Nanobody Mutants Against a TetR/AcrR Family Regulator

The target is a TetR/AcrR family transcriptional regulator from Actinomycetes.

Target sequence: MGKRDWLDAGLAVLAEDGARALTVERLCADLGLTKGSFYHHFRGMAGYQADLLDHFETEYTGRYITETERHDAPAADKLARLADLVLAAQDADNAVEIALRAWAMQDPQVYRVQQRVDRRRVEYLESLLGDIAADGSEIWPLARLLYLALVGAQQVVPPLPAAEIADLYALVLRLAIRKEN

Starting nanobody (VHH), numbered sequentially along the chain: EVQLVESGGGLVQPGGSLTLSCAASGFTSPPNYMAWYRQAPGKKRELVAGIFSSGFALYMDSVKGRFTISRDNAKNSVYLQMNSLRAEDTAVYYCATWVPDGDGSSIRPSLTDLWGQGTLVTVSS

Backbone model:
């Protein structure tokens, strides 16, 4: 059982029961492992939290960008691929996103990571829209609109289903190229 | 098993027209996005046009106004109507999409590319 298994278990705990449930005891119980195993990998909960936040950024932002950039392709194709990755996300993945954002409101370290993640995601969307948008002045608002649509879709109660998110994305993409008339 | 099969390629004169078809089989629901790519001899494969299940379409500048992509979700088919063909349109044309990896049980999504075998379009006098 490696370091990644502990970090994946931590994301699951956040999704299920929030940050207050994130304890060495809970992680050991969920994995069937010992506290000795935990301390072999991590320098206490503070060290675990730092590694968990890096794991979140890697898996929920870095991995999406890597998958999207896997092939040399035009920006339009990459944006469509990114949209499909987002739409393929399961309820558990969305619950991690929701829990992380809630935790950020209560913890300054988590807040800084969420802020960095939000910025990185919008900047990536800007880079893709730069080759698609008919009007360069609209790149920043369109990238923001795409990202806010996802965040809003996760935060409304209940969260929007994938089909409705897809409709929102299609509308934003239509706005991005409409001046080609 | 999921498959994409292209058809409709052939020899056509400059200024002529041709319709390519791509039949998608084995999908439980229509792919959200499908695209046409082409590869000319000695060149990299390039996007031509893509279309969402909503019917929203994207085109590369080189084909805007000449090519039209469309789809029939009931038949799981996508079409490329190519008009005003030019010699530089000569290429093998590929239909493409992507599918979620595995059986849909992944916690973190990834996609596997799916390509057809290609159909040759030759534009020659």
């Amino acid at each position: 059982m490696g370091k990644r298994d502990w970090l994946d278990a931590g994301l699951a705990v956040l999704a299920e029961d929030g940050a207050r449930a994130l304890t060495v005891e809970r992680l050991c119980a969920d994995l069937g492992l010992t506290k000795g195993s935990f301390y072999h990998h991590f320098r206490g909960m503070a060290g675990y939290q730092a590694d968990l936040l890096d794991h979140f950024e890697t898996e929920y932002t870095g991995r999406y960008i890597t998958e999207t950039e896997r092939h040399d392709a035009p920006a339009a194709d990459k944006l469509a691929r990114l949209a499909d990755l987002v739409l393929a996300a399961q309820d558990a993945d969305n619950a991690v996103e929701i829990a992380l954002r809630a935790w950020a409101m209560q913890d300054p370290q988590v807040y800084r990571v969420q802020q960095r993640v939000d910025r990185r995601r919008v900047e990536y969307l800007e880079s893709l829209l730069g080759d698609i948008a008919a009007d360069g002045s609209e790149i920043w608002p369109l990238a923001r609109l795409l990202y806010l649509a996802l965040v809003g879709a996760q935060q409304v109660v209940p969260p929007l289903p994938a089909a409705e998110i897809a409709d929102l994305y299609a509308l934003v993409l239509r706005l991005a190229i409409r001046k080609e008339n | 098993e999921v498959q994409l099969v292209e058809s409709g390629g052939g020899l056509v004169q400059p200024g002529g027209s041709l319709t390519l078809s791509c039949a998608a089989s084995g999908f439980t629901s229509p792919p959200n996005y499908m695209a046409w790519y082409r590869q000319a001899p000695g060149k990299k494969r390039e996007l031509v046009a893509g279309i969402f299940s909503s019917g929203f379409a994207l085109y590369m500048d080189s084909v805007k106004g000449r090519f039209t992509i469309s789809r029939d979700n009931a038949k799981n088919s996508v079409y490329l109507q190519m008009n005003s063909l030019r010699a530089e349109d000569t290429a093998v044309y590929y239909c493409a999409t992507w599918v979620p990896d595995g059986d849909g049980s992944s916690i973190r999504p990834s996609l596997t590319d799916l390509w057809g075998q290609g159909t040759l379009v030759t534009v020659s006098s």

All structures and mutational effects described here come from computational prediction, and none has been measured.

1. The first mutant, made from the starting nanobody, is W98E. Trp98 in CDR3 lies against target Ala80, Arg81 and Asp84 and hydrogen bonds to Asp84. The mutation is predicted to destabilize the complex, so the starting sequence remains the working design. The mutant cannot be placed reliably on the target, which leaves its contacts unknown. Glutamate probably suffers both from lacking the broad indole ring and from bringing a negative charge near Asp84.

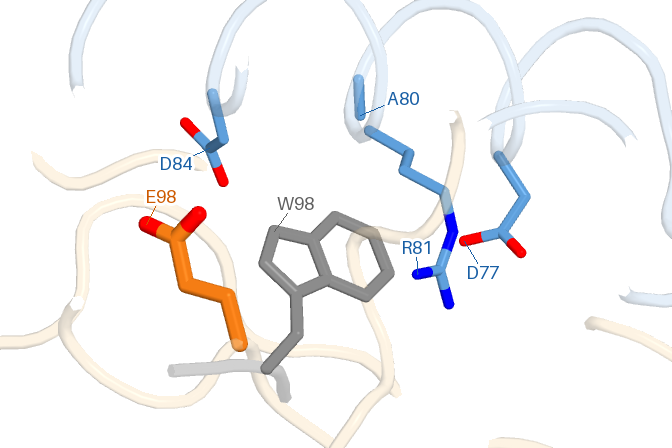
W98E laid onto the starting pose near target Asp77, Ala80, Arg81 and Asp84, with the old side chain gray, the new one orange and target residues blue. Here and below, any dashes link polar atoms that lie close in one sampled model; the text goes by what most predictions agree on, which may be fewer bonds.

2. F56L changes a CDR2 phenylalanine that rests on the helical target residues Leu173, Arg174 and Ile177. Predicted binding is improved, and Leu56 enters the working design. Leucine touches the same residues, so the contacts alone do not explain the gain. A smaller, branched side chain may simply fit this surface better than a flat ring.

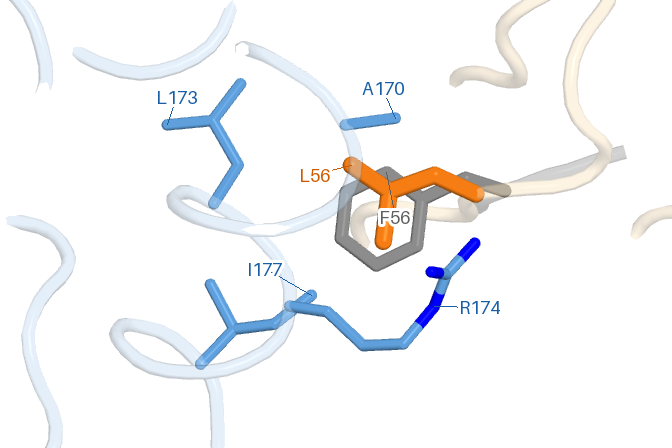
F56L beside target Ala170, Leu173, Arg174 and Ile177.

3. P100V replaces a CDR3 proline that touches target Ala88. The predicted effect is positive, and the mutation is kept. Val100 sits against target Asp84, and binder Ser106 gains a hydrogen bond to target Asp93, while binder Met60 and Arg108 lose their packing with target Pro74 and Glu59, respectively. Removing proline's backbone constraint may let the loop settle more favorably.

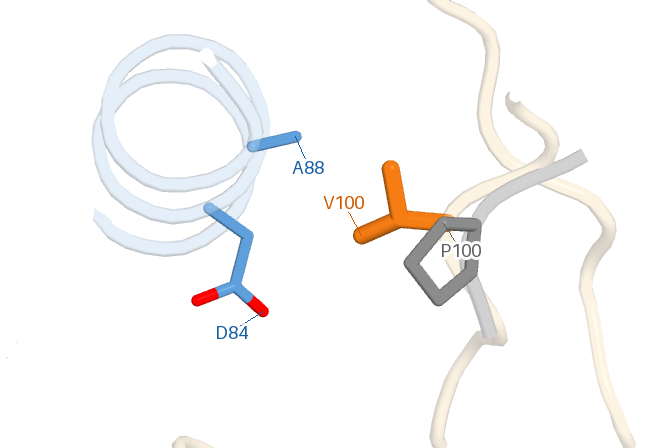
P100V with target Asp84 and Ala88.

4. In D113F, the residue replaced is a CDR3 aspartate that hydrogen bonds to target His71 and forms a salt bridge with target Arg81. This mutation is predicted to be severely damaging, and Asp113 stays. No dependable binding geometry emerges for the mutant. A phenyl ring can supply neither polar interaction, which is the likely cause, and its bulk may add to the penalty.

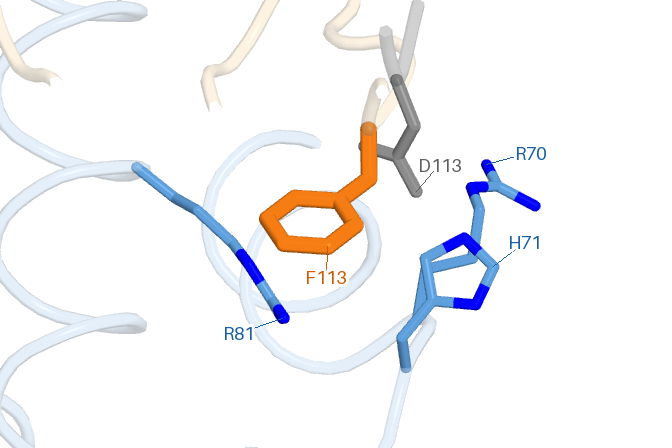
D113F near target Arg70, His71 and Arg81.

5. S106R puts a long, positive side chain in place of the CDR3 serine that hydrogen bonds to target Asp93. Predicted binding is essentially unchanged, so the working design keeps serine. Arg106 contacts target Tyr60 and Asp93 and directs its hydrogen bond to Tyr60. One polar interaction appears to be traded for another of similar value: placing a positive residue beside an acid does not guarantee a gain.

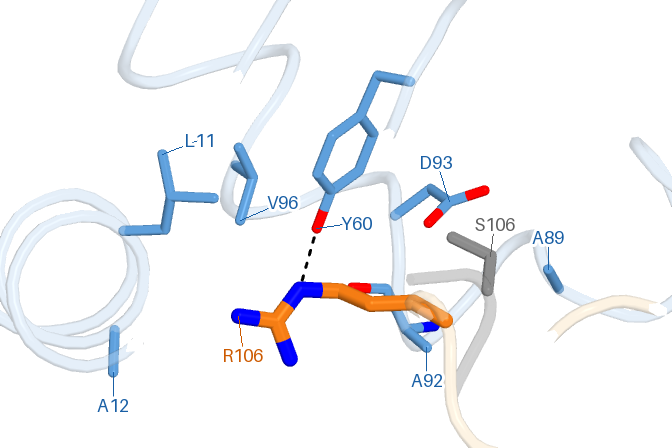
S106R among target residues including Tyr60, Ala89, Ala92 and Asp93.

6. G102Y adds an aromatic ring at a CDR3 glycine that has no consistent contact with the target. The mutant outperforms the working design in silico and replaces it. Tyr102 covers target Ala89. Elsewhere, binder Arg108 now lies against target Glu59 and Tyr60, and binder Asp113 against target His71, although Ser106 loses its hydrogen bond. Burying a small nonpolar patch plausibly helps, as may the accompanying adjustments along the loop.

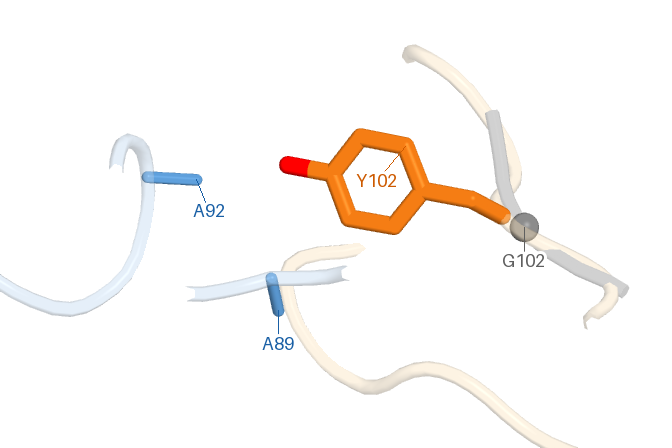
G102Y next to target Ala89 and Ala92.

7. L58I moves the branch point of a CDR2 side chain that touches target Ala76 and Ile177. The change is predicted to be tolerated but brings no clear benefit, and it is not carried forward. Ile58 keeps both partners, suggesting that either isomer provides enough hydrophobic surface. Binder Arg108 loses its packing with target Tyr60 at no evident cost.

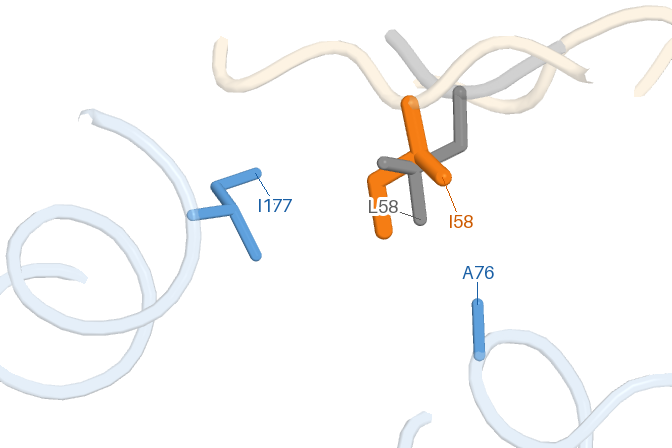
L58I with target Ala76 and Ile177.

8. Y33H alters CDR1, where Tyr33 lies across target Asp77 and Ala80. Predicted binding is reduced, and tyrosine is retained. His33 reaches Ala80 but no longer Asp77, and the packing of binder Arg108 with target Tyr60 is again lost. Since that second loss was harmless in the previous mutant, the smaller ring's poorer coverage of the helix is the likelier cause.

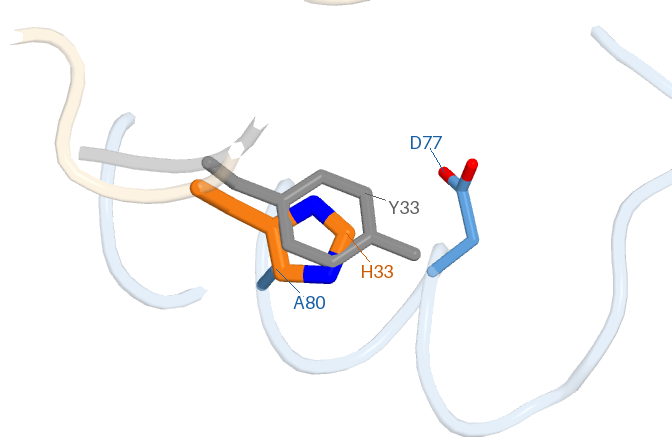
Y33H beside target Asp77 and Ala80.

9. W98H returns to the CDR3 tryptophan, which now rests on target Ala80 and Arg81 and hydrogen bonds to Asp84. The predicted effect is strongly negative, so Trp98 remains. Histidine preserves these interactions, while binder Arg108 and Asp113 lose packing with target Tyr60 and His71, respectively. The contacts hardly account for so large a drop. Taken with W98E, the result suggests that the size and hydrophobic surface of the indole matter beyond its hydrogen bond.

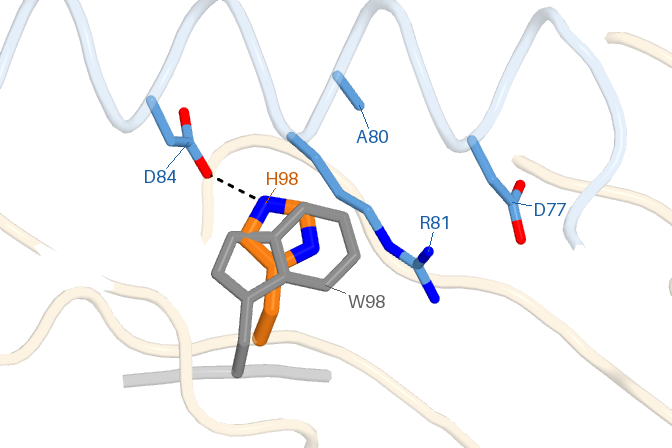
W98H with target Asp77, Ala80, Arg81 and Asp84.

10. R108K exchanges one positive CDR3 residue for another. Arg108 runs along target Glu59, Tyr60, Arg63 and Tyr64, with a hydrogen bond to Tyr60 and a salt bridge to Asp93. The mutation is predicted to stabilize the complex and joins the working design. Lys108 maintains all of these interactions except the contact with Arg63. The slimmer side chain may therefore keep the favorable charge pairing while avoiding a like-charged neighbor.

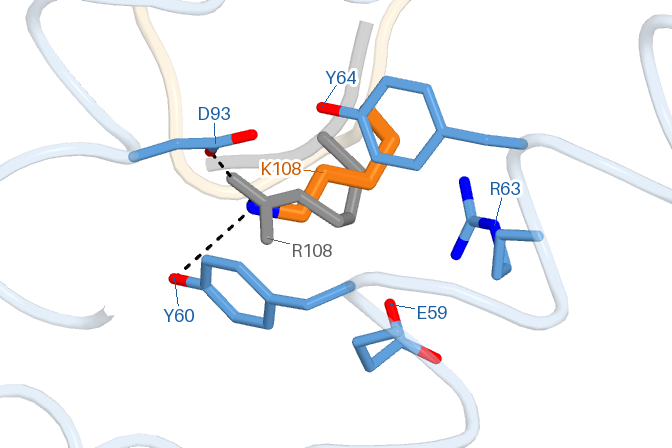
R108K among target Glu59, Tyr60, Arg63, Tyr64 and Asp93.

11. Y33A removes the ring of CDR1 Tyr33, which at this stage hydrogen bonds to target Asp77 as well as lying against Asp77 and Ala80. The mutant underperforms by a wide margin in silico and is set aside. Ala33 makes no persistent contact with the target. CDR3 contacts shift too: binder Val100 and Tyr102 gain interactions with target Ala88, but Tyr102 and Pro109 leave target Ala89, and Pro109 also leaves target Tyr64. Histidine and alanine together imply that position 33 needs the reach of tyrosine.

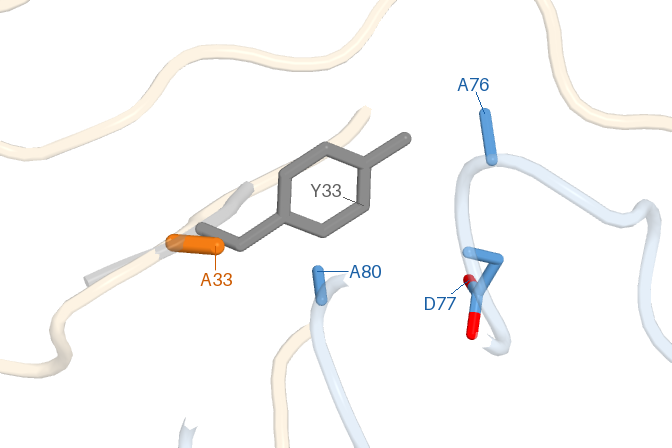
Y33A near target Ala76, Asp77 and Ala80.

12. L111Y enlarges a CDR3 leucine whose side chain nestles against target Arg81 and Leu85 and whose backbone hydrogen bonds to target Glu67 and Arg70. Predicted binding is greatly reduced, and leucine is kept. Tyr111 retains those interactions, touches target Glu67 and His71, and adds hydrogen bonds to Arg81 and the Glu67 backbone. However, target Asp77 loses its hydrogen bond with binder Tyr33 and its contact with framework Leu47. The larger ring may strain the fit, and a richer set of local contacts need not mean a better interface.

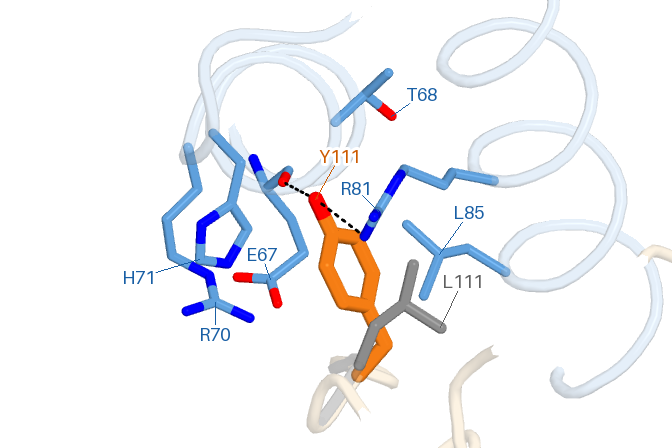
L111Y among target Glu67, Arg70, His71, Arg81 and Leu85.

13. V100H introduces a polar ring where CDR3 Val100 meets target Asp84. The mutation is predicted to be damaging, so valine stays. His100 hydrogen bonds to Asp84, and binder Leu111 gains packing with target Glu67. Meanwhile binder Tyr102 comes away from target Ala88 and Ala89, and binder Pro109 from target Tyr64. The new bond apparently does not repay the packing lost along the loop.

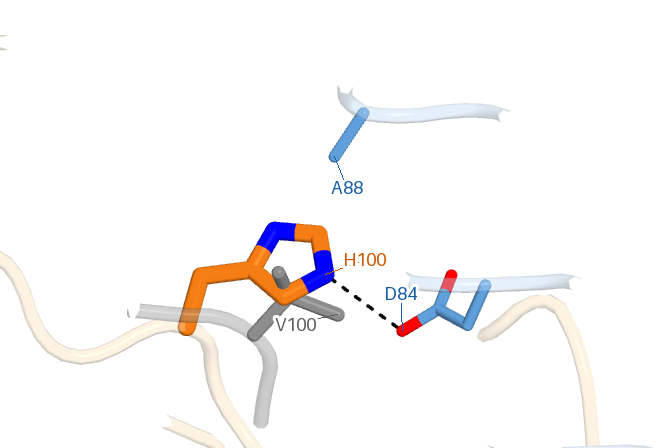
V100H with target Asp84 and Ala88.

14. L58F places an aromatic ring at the CDR2 leucine that contacts target Ala76 and Ile177. The predicted effect is about neutral, and the working design is left as it is. Phe58 meets the same partners, so the site seems to have room for a larger hydrophobic group. Target Asp77 loses the Tyr33 hydrogen bond and the Leu47 contact from the binder, just as in L111Y, so those losses alone are unlikely to explain that mutant's large penalty.

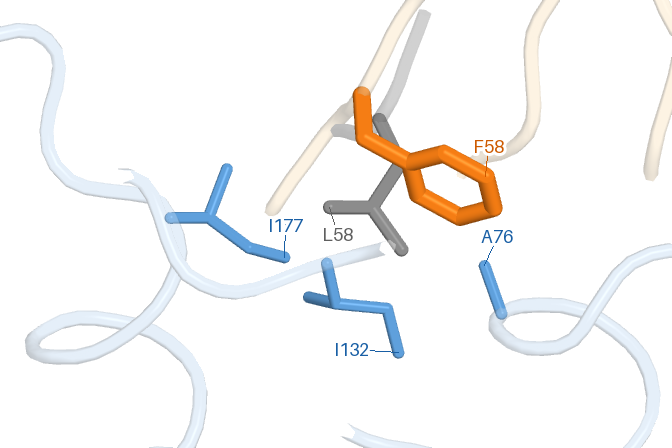
L58F beside target Ala76, Ile132 and Ile177.

15. L58I is now made in the design containing Lys108, with Leu58 still against target Ala76 and Ile177. Predicted binding is again practically unchanged, and leucine is retained. Isoleucine holds both contacts, while binder Leu47 parts from target Asp77. Position 58 appears indifferent to shape among the hydrophobic residues tried.

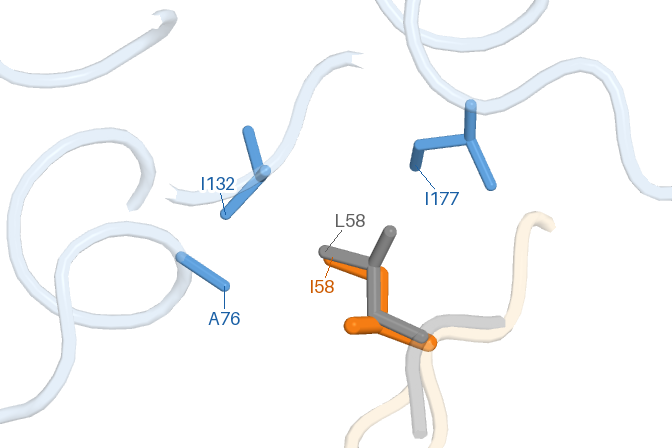
L58I beside target Ala76, Ile132 and Ile177.

16. L111N substitutes a polar side chain of similar size for the CDR3 leucine that lies against target Arg81 and Leu85 and bonds through its backbone to Glu67 and Arg70. The mutation is predicted to destabilize the complex and is not adopted. Asn111 still touches Arg81 and Leu85 but loses the backbone bond to Arg70. Target Asp77 gains contact with binder Trp98 while losing the Tyr33 hydrogen bond and the Leu47 contact. An amide is probably a poor partner for Leu85, and with L111Y this points to a site suited to a medium-sized nonpolar residue.

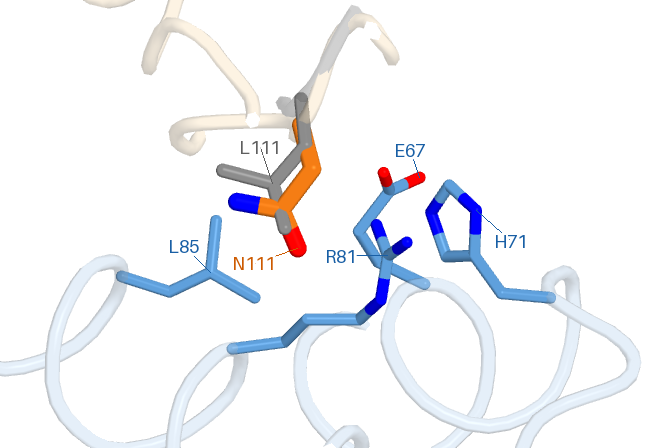
L111N near target Glu67, His71, Arg81 and Leu85.

The best design overall is F56L/P100V/G102Y/R108K. It far outperforms the starting nanobody in silico, and its interface is predicted with confidence.

Final sequence: EVQLVESGGGLVQPGGSLTLSCAASGFTSPPNYMAWYRQAPGKKRELVAGIFSSGLALYMDSVKGRFTISRDNAKNSVYLQMNSLRAEDTAVYYCATWVVDYDGSSIKPSLTDLWGQGTLVTVSS

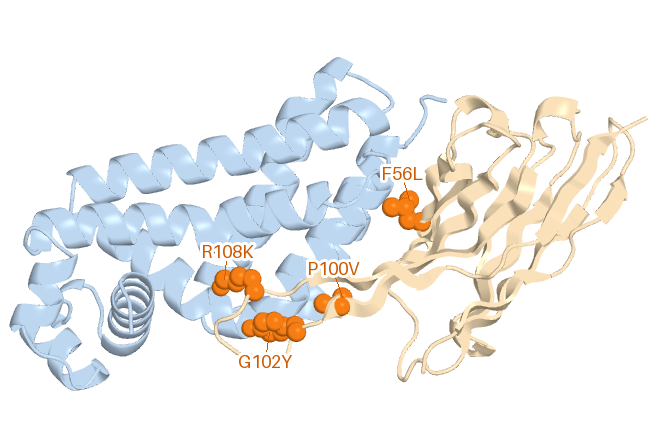
The whole final complex, with the target pale blue, the binder pale orange and the side chains that differ from the start as orange spheres.

The predictions favor a binder that covers the small nonpolar residues on this target's helices while pairing with the charges around them. The binder positions most sensitive to mutation are Tyr33, spanning target Asp77 and Ala80; Trp98, covering target Ala80 and Arg81 and bonding to Asp84; Leu111, against target Arg81 and Leu85; and Asp113, paired with target His71 and Arg81. These appear to need large aromatic rings at 33 and 98, a medium aliphatic side chain at 111 and an acid at 113.

Around this core, the predictions prefer leucine to phenylalanine at binder position 56, valine to proline or histidine at 100, tyrosine to glycine at 102, and lysine to arginine at 108. Position 58 accepts leucine, isoleucine or phenylalanine, and 106 accepts serine or arginine. They disfavor shrinking the core aromatics, placing an acid at 98 beside target Asp84, replacing the acid at 113 with a hydrophobic ring, and making 111 bulky or polar, even when the substitution offers extra hydrogen bonds.